# Fitting a helical minibinder to an acidic, aromatic surface

A surface that mixes carboxylates with aromatic rings poses a double problem: a binder must cover nonpolar groups while compensating the charges it shields from water. The site studied here, on a DUF695 domain-containing protein from Bacteroidota, was of this kind.

Target sequence: MIKIKVLDIDEGDDLIHYHIFVDNGICSVGIEVYEYDDAFQKFAEELITFPKNVNDEVKFEIGEKDKKWAFYFMIKVYCYLRNGQSALKIDAWNNGDEETEYNASFTLKAEPASLNRLGNSLKNWNPKSYQEFEWKEFA

Starting minibinder, 63 residues: DRERRERRRRILLMFIAEFRREGLFDPDVEARLMALRREHADADPETLAAVFNRFLEEVRAAR

Backbone model:
Amino acid sequence: MIKIKVLDIDEGDDLIHYHIFVDNGICSVGIEVYEYDDAFQKFAEELITFPKNVNDEVKFEIGEKDKKWAFYFMIKVYCYLRNGQSALKIDAWNNGDEETEYNASFTLKAEPASLNRLGNSLKNWNPKSYQEFEWKEFA
Amino acid sequence: DRERRERRRRILLMFIAEFRREGLFDPDVEARLMALRREHADADPETLAAVFNRFLEEVRAAR
């Protein structure tokens, strides 16, 4: 599952402090990121038509794996079998100090229809109006 | 402007990382950084960075 919560909004320019939580039933990660209110819209639009073919790939990537920056977070969506069976790969790095640093990388399997629904749900989500988002990969 | 927004976001992220490296980052510091961003909404990125650096120096001195 993916859960996104709005922790704070800078109403002056719509910068939003998000908490992103991802759980595949075995592994989970939570990460705080700072992005604008429209951060997910390009990713959402690409998911709506995913997959165009079995080699299609959709990527959401913010931040960098450099401790000069506050975080790195990535979702990569792809087909892992030629029959179109699909997954999301997660990579999250909080870029913390020695005592607080963590990273996690794992996958969620999801049917293409569930990924299309993720896209539609994100496209219709306004984090300034509704401050919690949830998607489950299975129906 | 998209570029201006992105530079201001990157400056925030750089200073969050700086506060963390010094063991100074907590919810109160985060809230103050966000408030300073809003108070200086019209400032260019370099001016915002100077405001954040002054805040960092203040927190260092109170340590």

The binder's first helix lay across target residues Tyr34 to Tyr36 and the loop bearing Trp69, Ala70 and Phe71. Its second helix faced the target's Asp8, Asp10, Asp13 and His17. All structures and outcomes described here were computed from predicted complexes, not measured. Each design was made from the current lead, initially the starting sequence, and only improvements were carried forward.

## 1. Arg37Ala

Arg37, on the binder's second helix, formed salt bridges with target Asp10 and Asp13, touched Leu15 and hydrogen-bonded to Tyr36. Under Arg37Ala, interaction with the target was predicted to be strongly disfavoured. No reliable bound arrangement emerged, probably because a methyl group could not replace the positive charge between two aspartates.

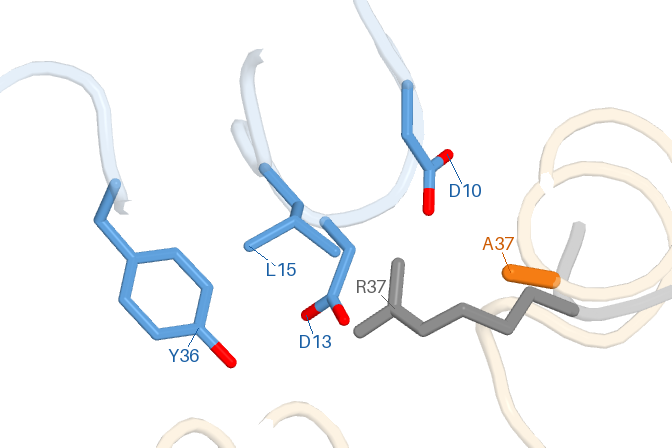
Arg37Ala, with the old side chain in gray, the new one in orange, and target Asp10, Asp13, Leu15 and Tyr36 in blue. Dashes in these pictures mark polar contacts in a single prediction; the description keeps to bonds found in a majority of the models.

## 2. Leu13Phe/Arg20Thr

On the first helix, Leu13 rested against target Tyr34, Ala70 and Phe71, while binder Arg20 hydrogen-bonded to the Ala70 backbone. Compared with the current lead, the variant's predicted binding was judged far worse. The complex could not be modelled with confidence. Phenylalanine may have been too bulky, threonine too short, or both.

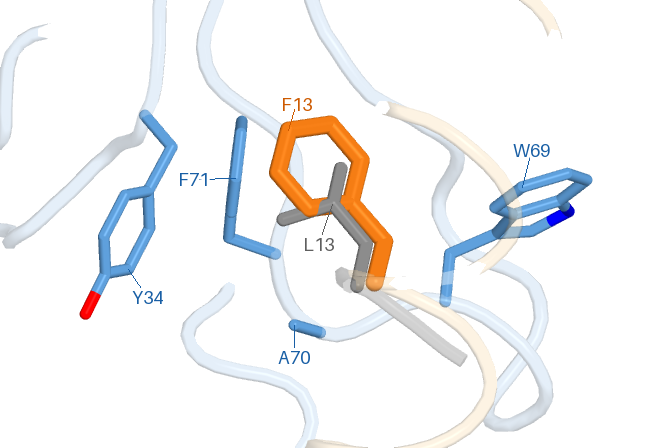
Leu13Phe beside target Tyr34, Trp69, Ala70 and Phe71.

## 3. Arg9Asn/Arg20Tyr

Arg9, on the first helix, paired with target Glu35, hydrogen-bonded to the Tyr34 backbone and lay against Leu15 and Tyr36. Binder Arg20 reached the target's Ala70 backbone. The computed interface for Arg9Asn/Arg20Tyr rated far below that of the current lead. The binder's placement became uncertain, plausibly from losing two long, cationic hydrogen-bond donors at once.

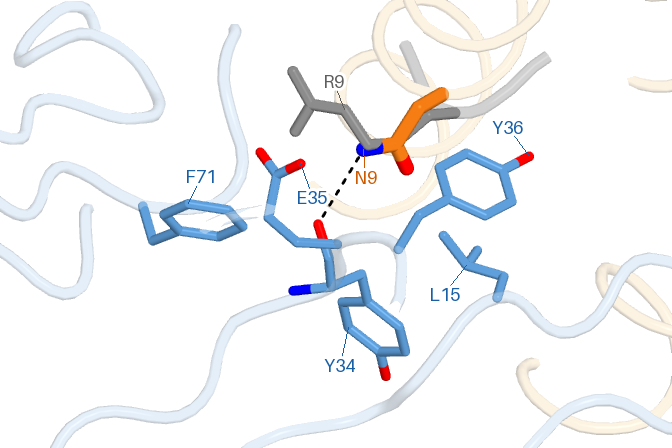
Arg9Asn with target Leu15, Tyr34, Glu35 and Tyr36.

## 4. Leu13Phe/Arg37Lys

Binder Leu13 touched target Tyr34, Ala70 and Phe71, and binder Arg37 bridged target Asp10 and Asp13. With both replaced, predicted affinity decreased sharply. There was no dependable structure to inspect. Because lysine preserved the charge, crowding by phenylalanine was a reasonable suspicion, although neither edit was tested alone.

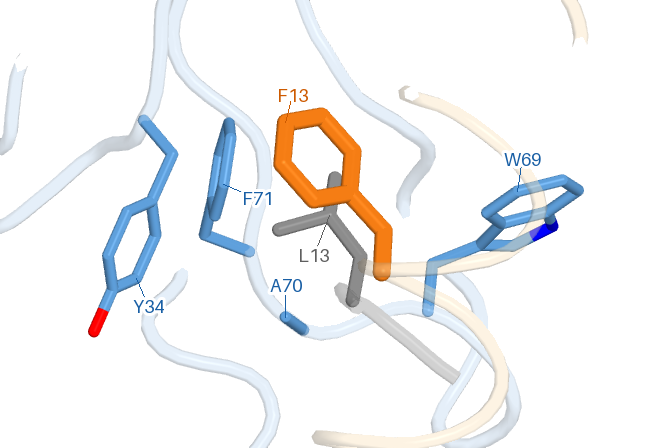
Leu13Phe among target Tyr34, Trp69, Ala70 and Phe71.

## 5. Ile16Leu

Ile16, on the first helix, contacted target Tyr34 and Ala70. Judged against the current lead, Ile16Leu conferred essentially no change in predicted binding and was not kept. Leucine touched the same residues, suggesting that the branching of the side chain mattered little here.

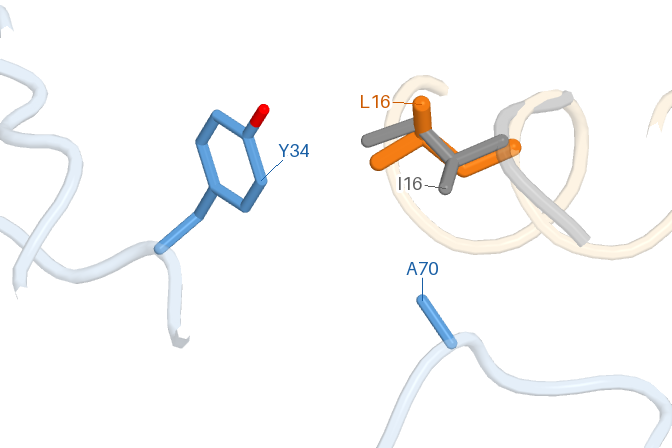
Ile16Leu with target Tyr34 and Ala70.

## 6. Arg38Asn

Arg38, on the second helix, only grazed target Asp10. Under Arg38Asn, the modelled interaction was largely unaffected. Asparagine hydrogen-bonded to Asp10, but binder Leu12 lost contact with target Tyr34, as did binder Met34 and Arg37 with target Leu15. The gain and losses may have cancelled.

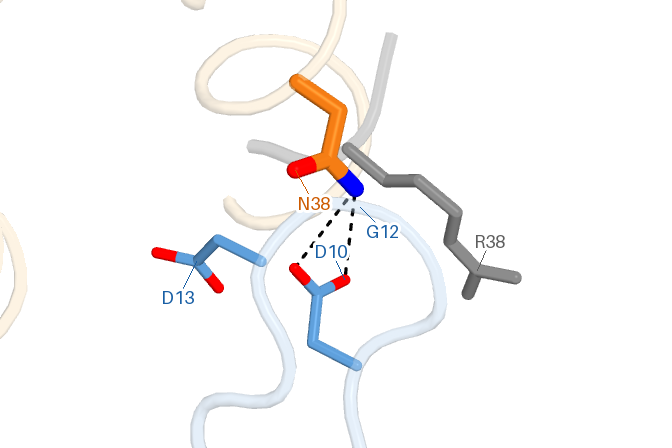
Arg38Asn near target Asp10, Gly12 and Asp13.

## 7. Arg38Tyr

The same binder arginine, at the fringe of target Asp10, became tyrosine. Its predicted binding was judged about equivalent to that of the current lead. The ring settled against target Glu11 and Gly12, while binder Arg37 lost its hydrogen bond to target Tyr36. Position 38 appeared peripheral enough to accept quite different side chains.

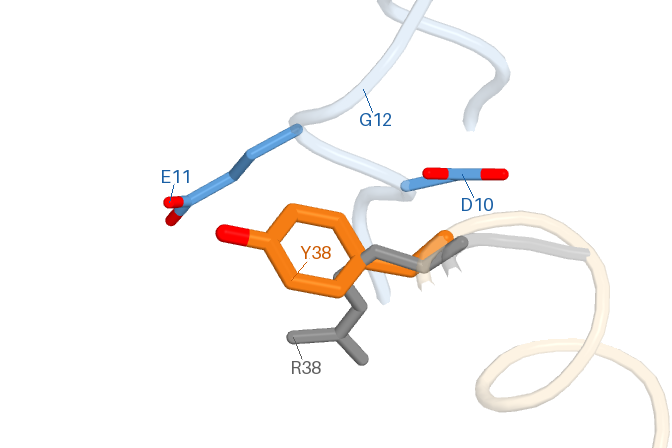
Arg38Tyr near target Asp10, Glu11 and Gly12.

## 8. Glu30Arg

Glu30, on the second helix, hydrogen-bonded to target His17 and Tyr34 and lay near Asp8. The computed interface for Glu30Arg rated higher, and this design became the current lead. Arginine kept both hydrogen bonds, leaned against His17 and formed a salt bridge with Asp8. The likely benefit was that repulsion between two carboxylates became attraction without sacrificing the existing polar partners.

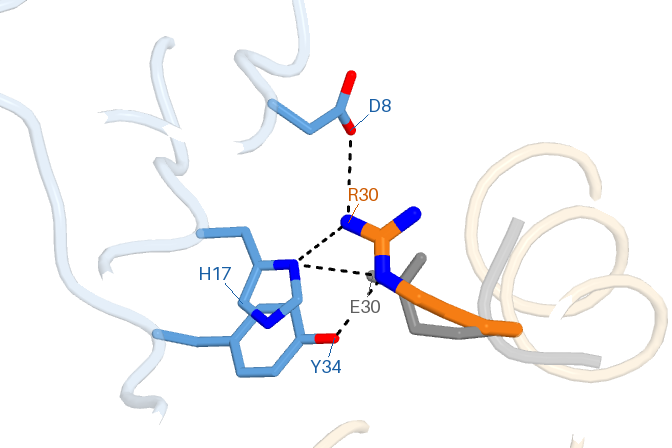
Glu30Arg with target Asp8, His17 and Tyr34.

## 9. Arg20Asp

In the current lead, binder Arg20 touched target Ala70 and hydrogen-bonded to the backbones of Ala70 and Asn94. With Arg20Asp, predicted affinity decreased. Aspartate merely brushed target Gly96 and Asp97. It probably lacked both the reach and the donor groups needed to engage backbone carbonyls.

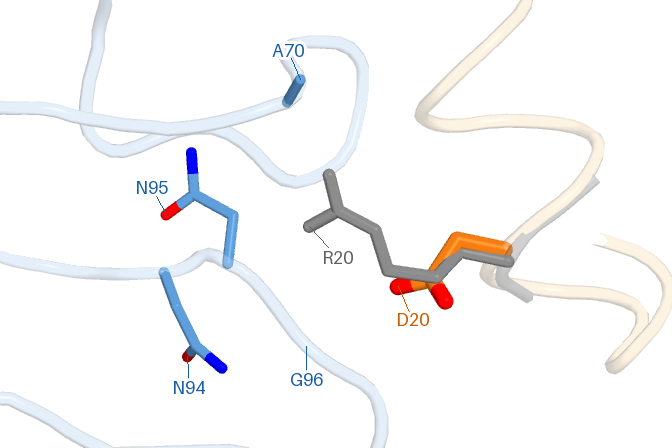
Arg20Asp near target Ala70, Asn94, Asn95 and Gly96.

## 10. Met34Tyr/Arg38His

On the second helix, Met34 rested on target Asp10, which binder Arg38 scarcely reached. Relative to the current lead, Met34Tyr/Arg38His conferred greatly diminished predicted binding. No trustworthy complex was obtained. Since position 38 had tolerated other edits, the rigid ring at 34 was the likelier cause, although this design did not isolate it.

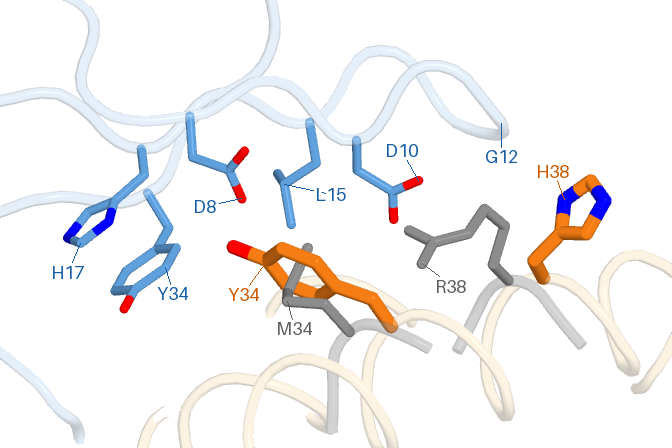
Met34Tyr/Arg38His with target Asp8, Asp10, Gly12 and Leu15.

## 11. Ala17Val/Arg21Lys

On the first helix, Ala17 touched target Trp69, and Arg21 hydrogen-bonded to the backbone of target Lys67. Under Ala17Val/Arg21Lys, interaction was predicted to be about the same. Valine contacted target Lys68, Trp69 and Ala70, but the new lysine made no backbone bond, and binder Met14 and Ile16 lost contacts with that loop. The added packing seemingly only offset these losses.

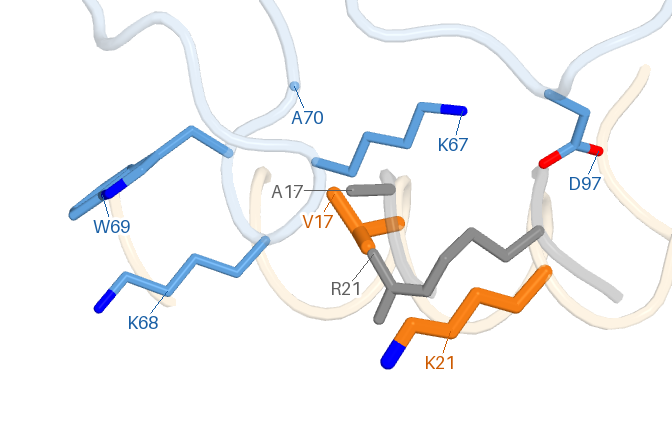
Ala17Val/Arg21Lys beside target Lys67, Lys68, Trp69, Ala70 and Asp97.

## 12. Arg20Trp/Arg30Val

Binder Arg20 bonded to the backbones of target Ala70 and Asn94, while binder Arg30 engaged target Asp8, His17 and Tyr34. Set against the current lead, the variant's modelled binding was judged far worse. Its position on the target was unresolved. Hydrophobic replacements presumably could not sustain these polar contacts, though each edit's share was unknown.

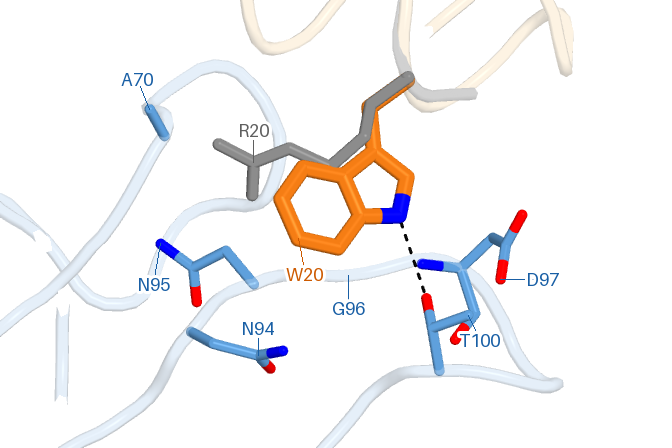
Arg20Trp near target Ala70, Asn94, Gly96 and Asp97.

## 13. Arg9Ala

Binder Arg9 formed a salt bridge with target Glu35, bonded to the Tyr34 backbone and touched Leu15 and Tyr36. The computed interface for Arg9Ala rated below that of the current lead. Alanine retained only the Leu15 contact, and binder Arg2 replaced Arg5 as the partner of target Asp38. The cost probably reflected losing a side chain that supplied charge, hydrogen bonding and packing together.

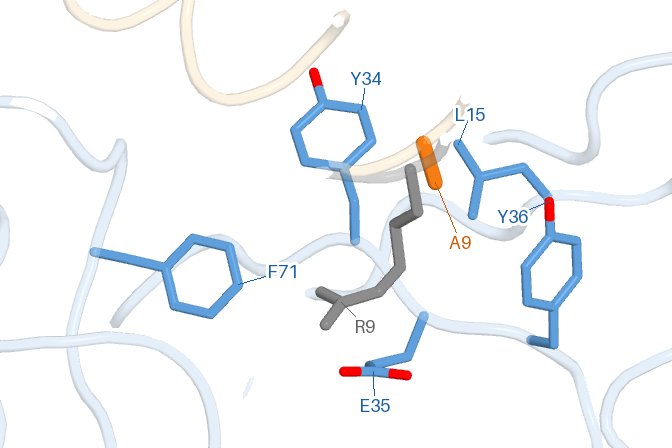
Arg9Ala with target Leu15, Tyr34, Glu35 and Tyr36.

## 14. Leu12Val

Leu12, on the first helix, lay against target Tyr34. With Leu12Val, predicted affinity fell steeply. Valine missed Tyr34 and only skimmed target Leu15, while a salt bridge appeared between binder Arg8 and target Asp13. Shorter reach or valine's lower helix propensity may have contributed. The contacts did not explain so large a drop, since other designs lost the same Tyr34 contact without penalty.

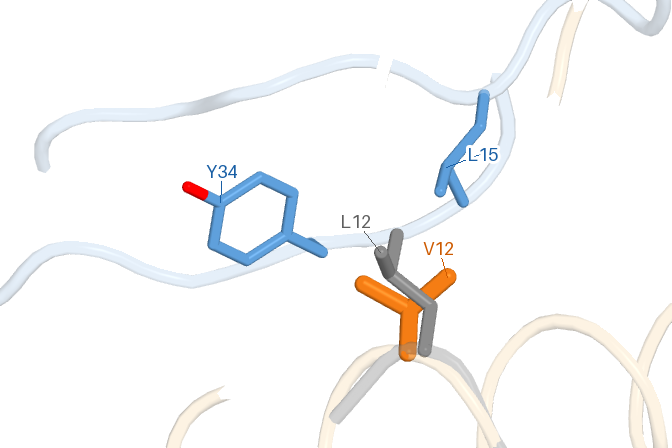
Leu12Val beside target Leu15 and Tyr34.

## 15. Arg10Phe/Arg21Gln

Arg10, on the first helix, paired with target Glu64 and lay against Trp69, while binder Arg21 bonded to the target's Lys67 backbone. Judged against the current lead, Arg10Phe/Arg21Gln conferred no appreciable change in predicted binding. Phenylalanine still touched Trp69, and glutamine preserved the backbone bond. The Glu64 salt bridge therefore seemed dispensable in this setting.

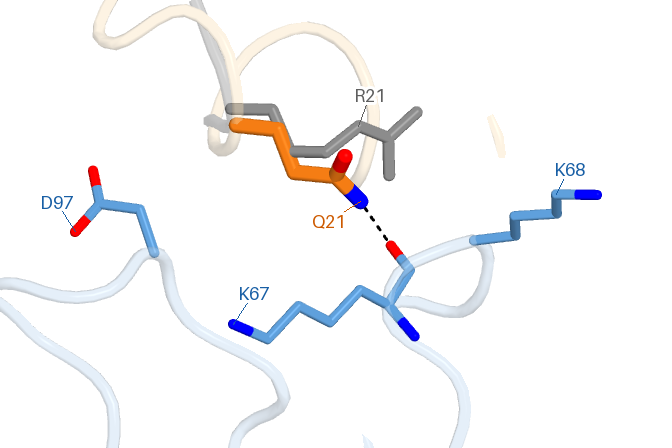
Arg21Gln near target Lys67, Lys68 and Asp97.

## 16. Leu13Val/Arg37Lys

Binder Leu13 contacted target Tyr34, Ala70 and Phe71, and binder Arg37 engaged target Asp10, Asp13, Leu15 and Tyr36. Under Leu13Val/Arg37Lys, interaction was predicted to be favoured, and both edits joined Glu30Arg in the current lead.

Valine exchanged Tyr34 for target Trp69 while retaining Ala70 and Phe71, and lysine kept just the two salt bridges. Binder Ala17 also reached Ala70, so the smaller residue at 13 may have let the helix sit better against the loop. Neither edit could be credited alone. The contrast with design 4 pointed to phenylalanine as the earlier difficulty, although that design also lacked Arg30.

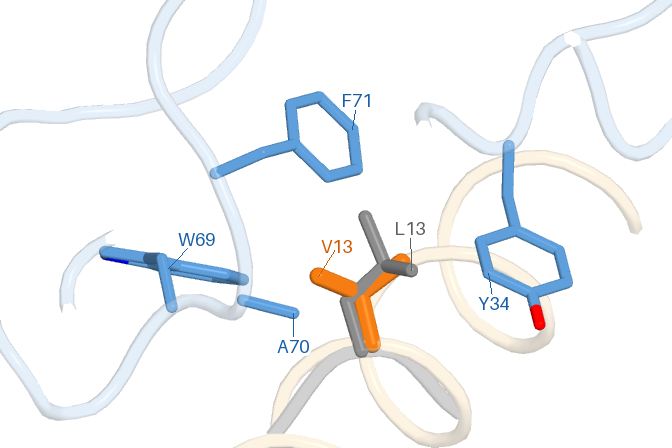
Leu13Val among target Tyr34, Trp69, Ala70 and Phe71.

## 17. Met14Gln/Ile16Arg

On the first helix, Met14 rested on target Trp69, and Ile16 on target Tyr34 and Ala70. The variant's predicted binding was judged far worse than that of the current lead. Glutamine hardly reached Trp69, arginine retained only Tyr34, and binder Arg30 lost its contacts with target His17. One or both polar replacements probably disturbed the nonpolar packing, with effects extending to the second helix.

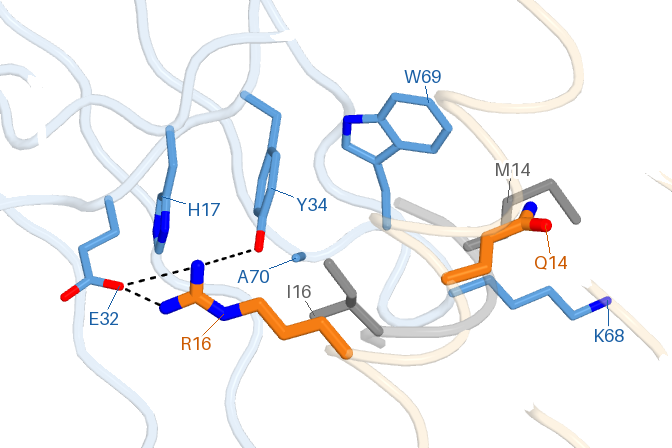
Met14Gln/Ile16Arg with target His17, Tyr34, Trp69 and Ala70.

## The resulting binder and the target's preferences

Design 16 was the best overall. It carried Leu13Val/Glu30Arg/Arg37Lys, had a confidently modelled interface and was predicted to bind far better than the starting design.

Final sequence: DRERRERRRRILVMFIAEFRREGLFDPDVRARLMALKREHADADPETLAAVFNRFLEEVRAAR

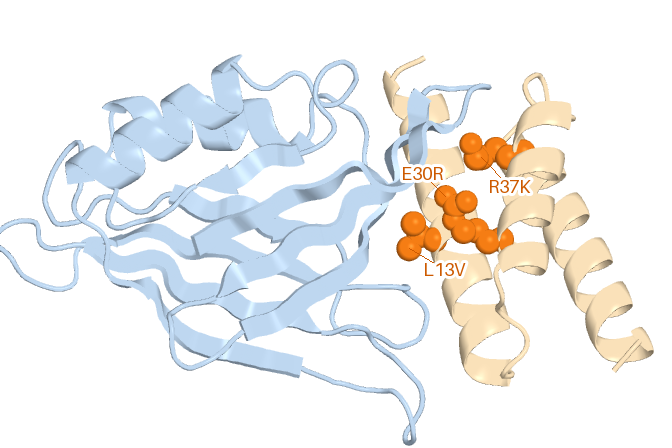
The final complex, with the target in pale blue, the binder in pale orange and the side chains of Leu13Val/Glu30Arg/Arg37Lys as orange spheres.

The predictions favoured positive charges placed directly opposite the target's carboxylates: binder Arg30 at target Asp8, Lys37 or Arg37 between target Asp10 and Asp13, and Arg9 at target Glu35. Binder Arg5, never edited, paired with target Asp38. A long hydrogen-bond donor at binder position 20 suited the target backbone at Ala70 and Asn94.

Against the target's Tyr34, Trp69 and Phe71, the predictions favoured nonpolar binder side chains of moderate size: leucine at 12, valine at 13 (tested only with Lys37), methionine at 14, and isoleucine or leucine at 16. Binder positions 10, 17, 21 and 38 tolerated some variation without gain.

The clearest things to avoid in the binder were an acid at 20 or 30, alanine at 9 or 37, and valine at 12. Paired edits also argued, less directly, against aromatic rings at 13, 20 or 34 and against polar side chains at 14 and 16.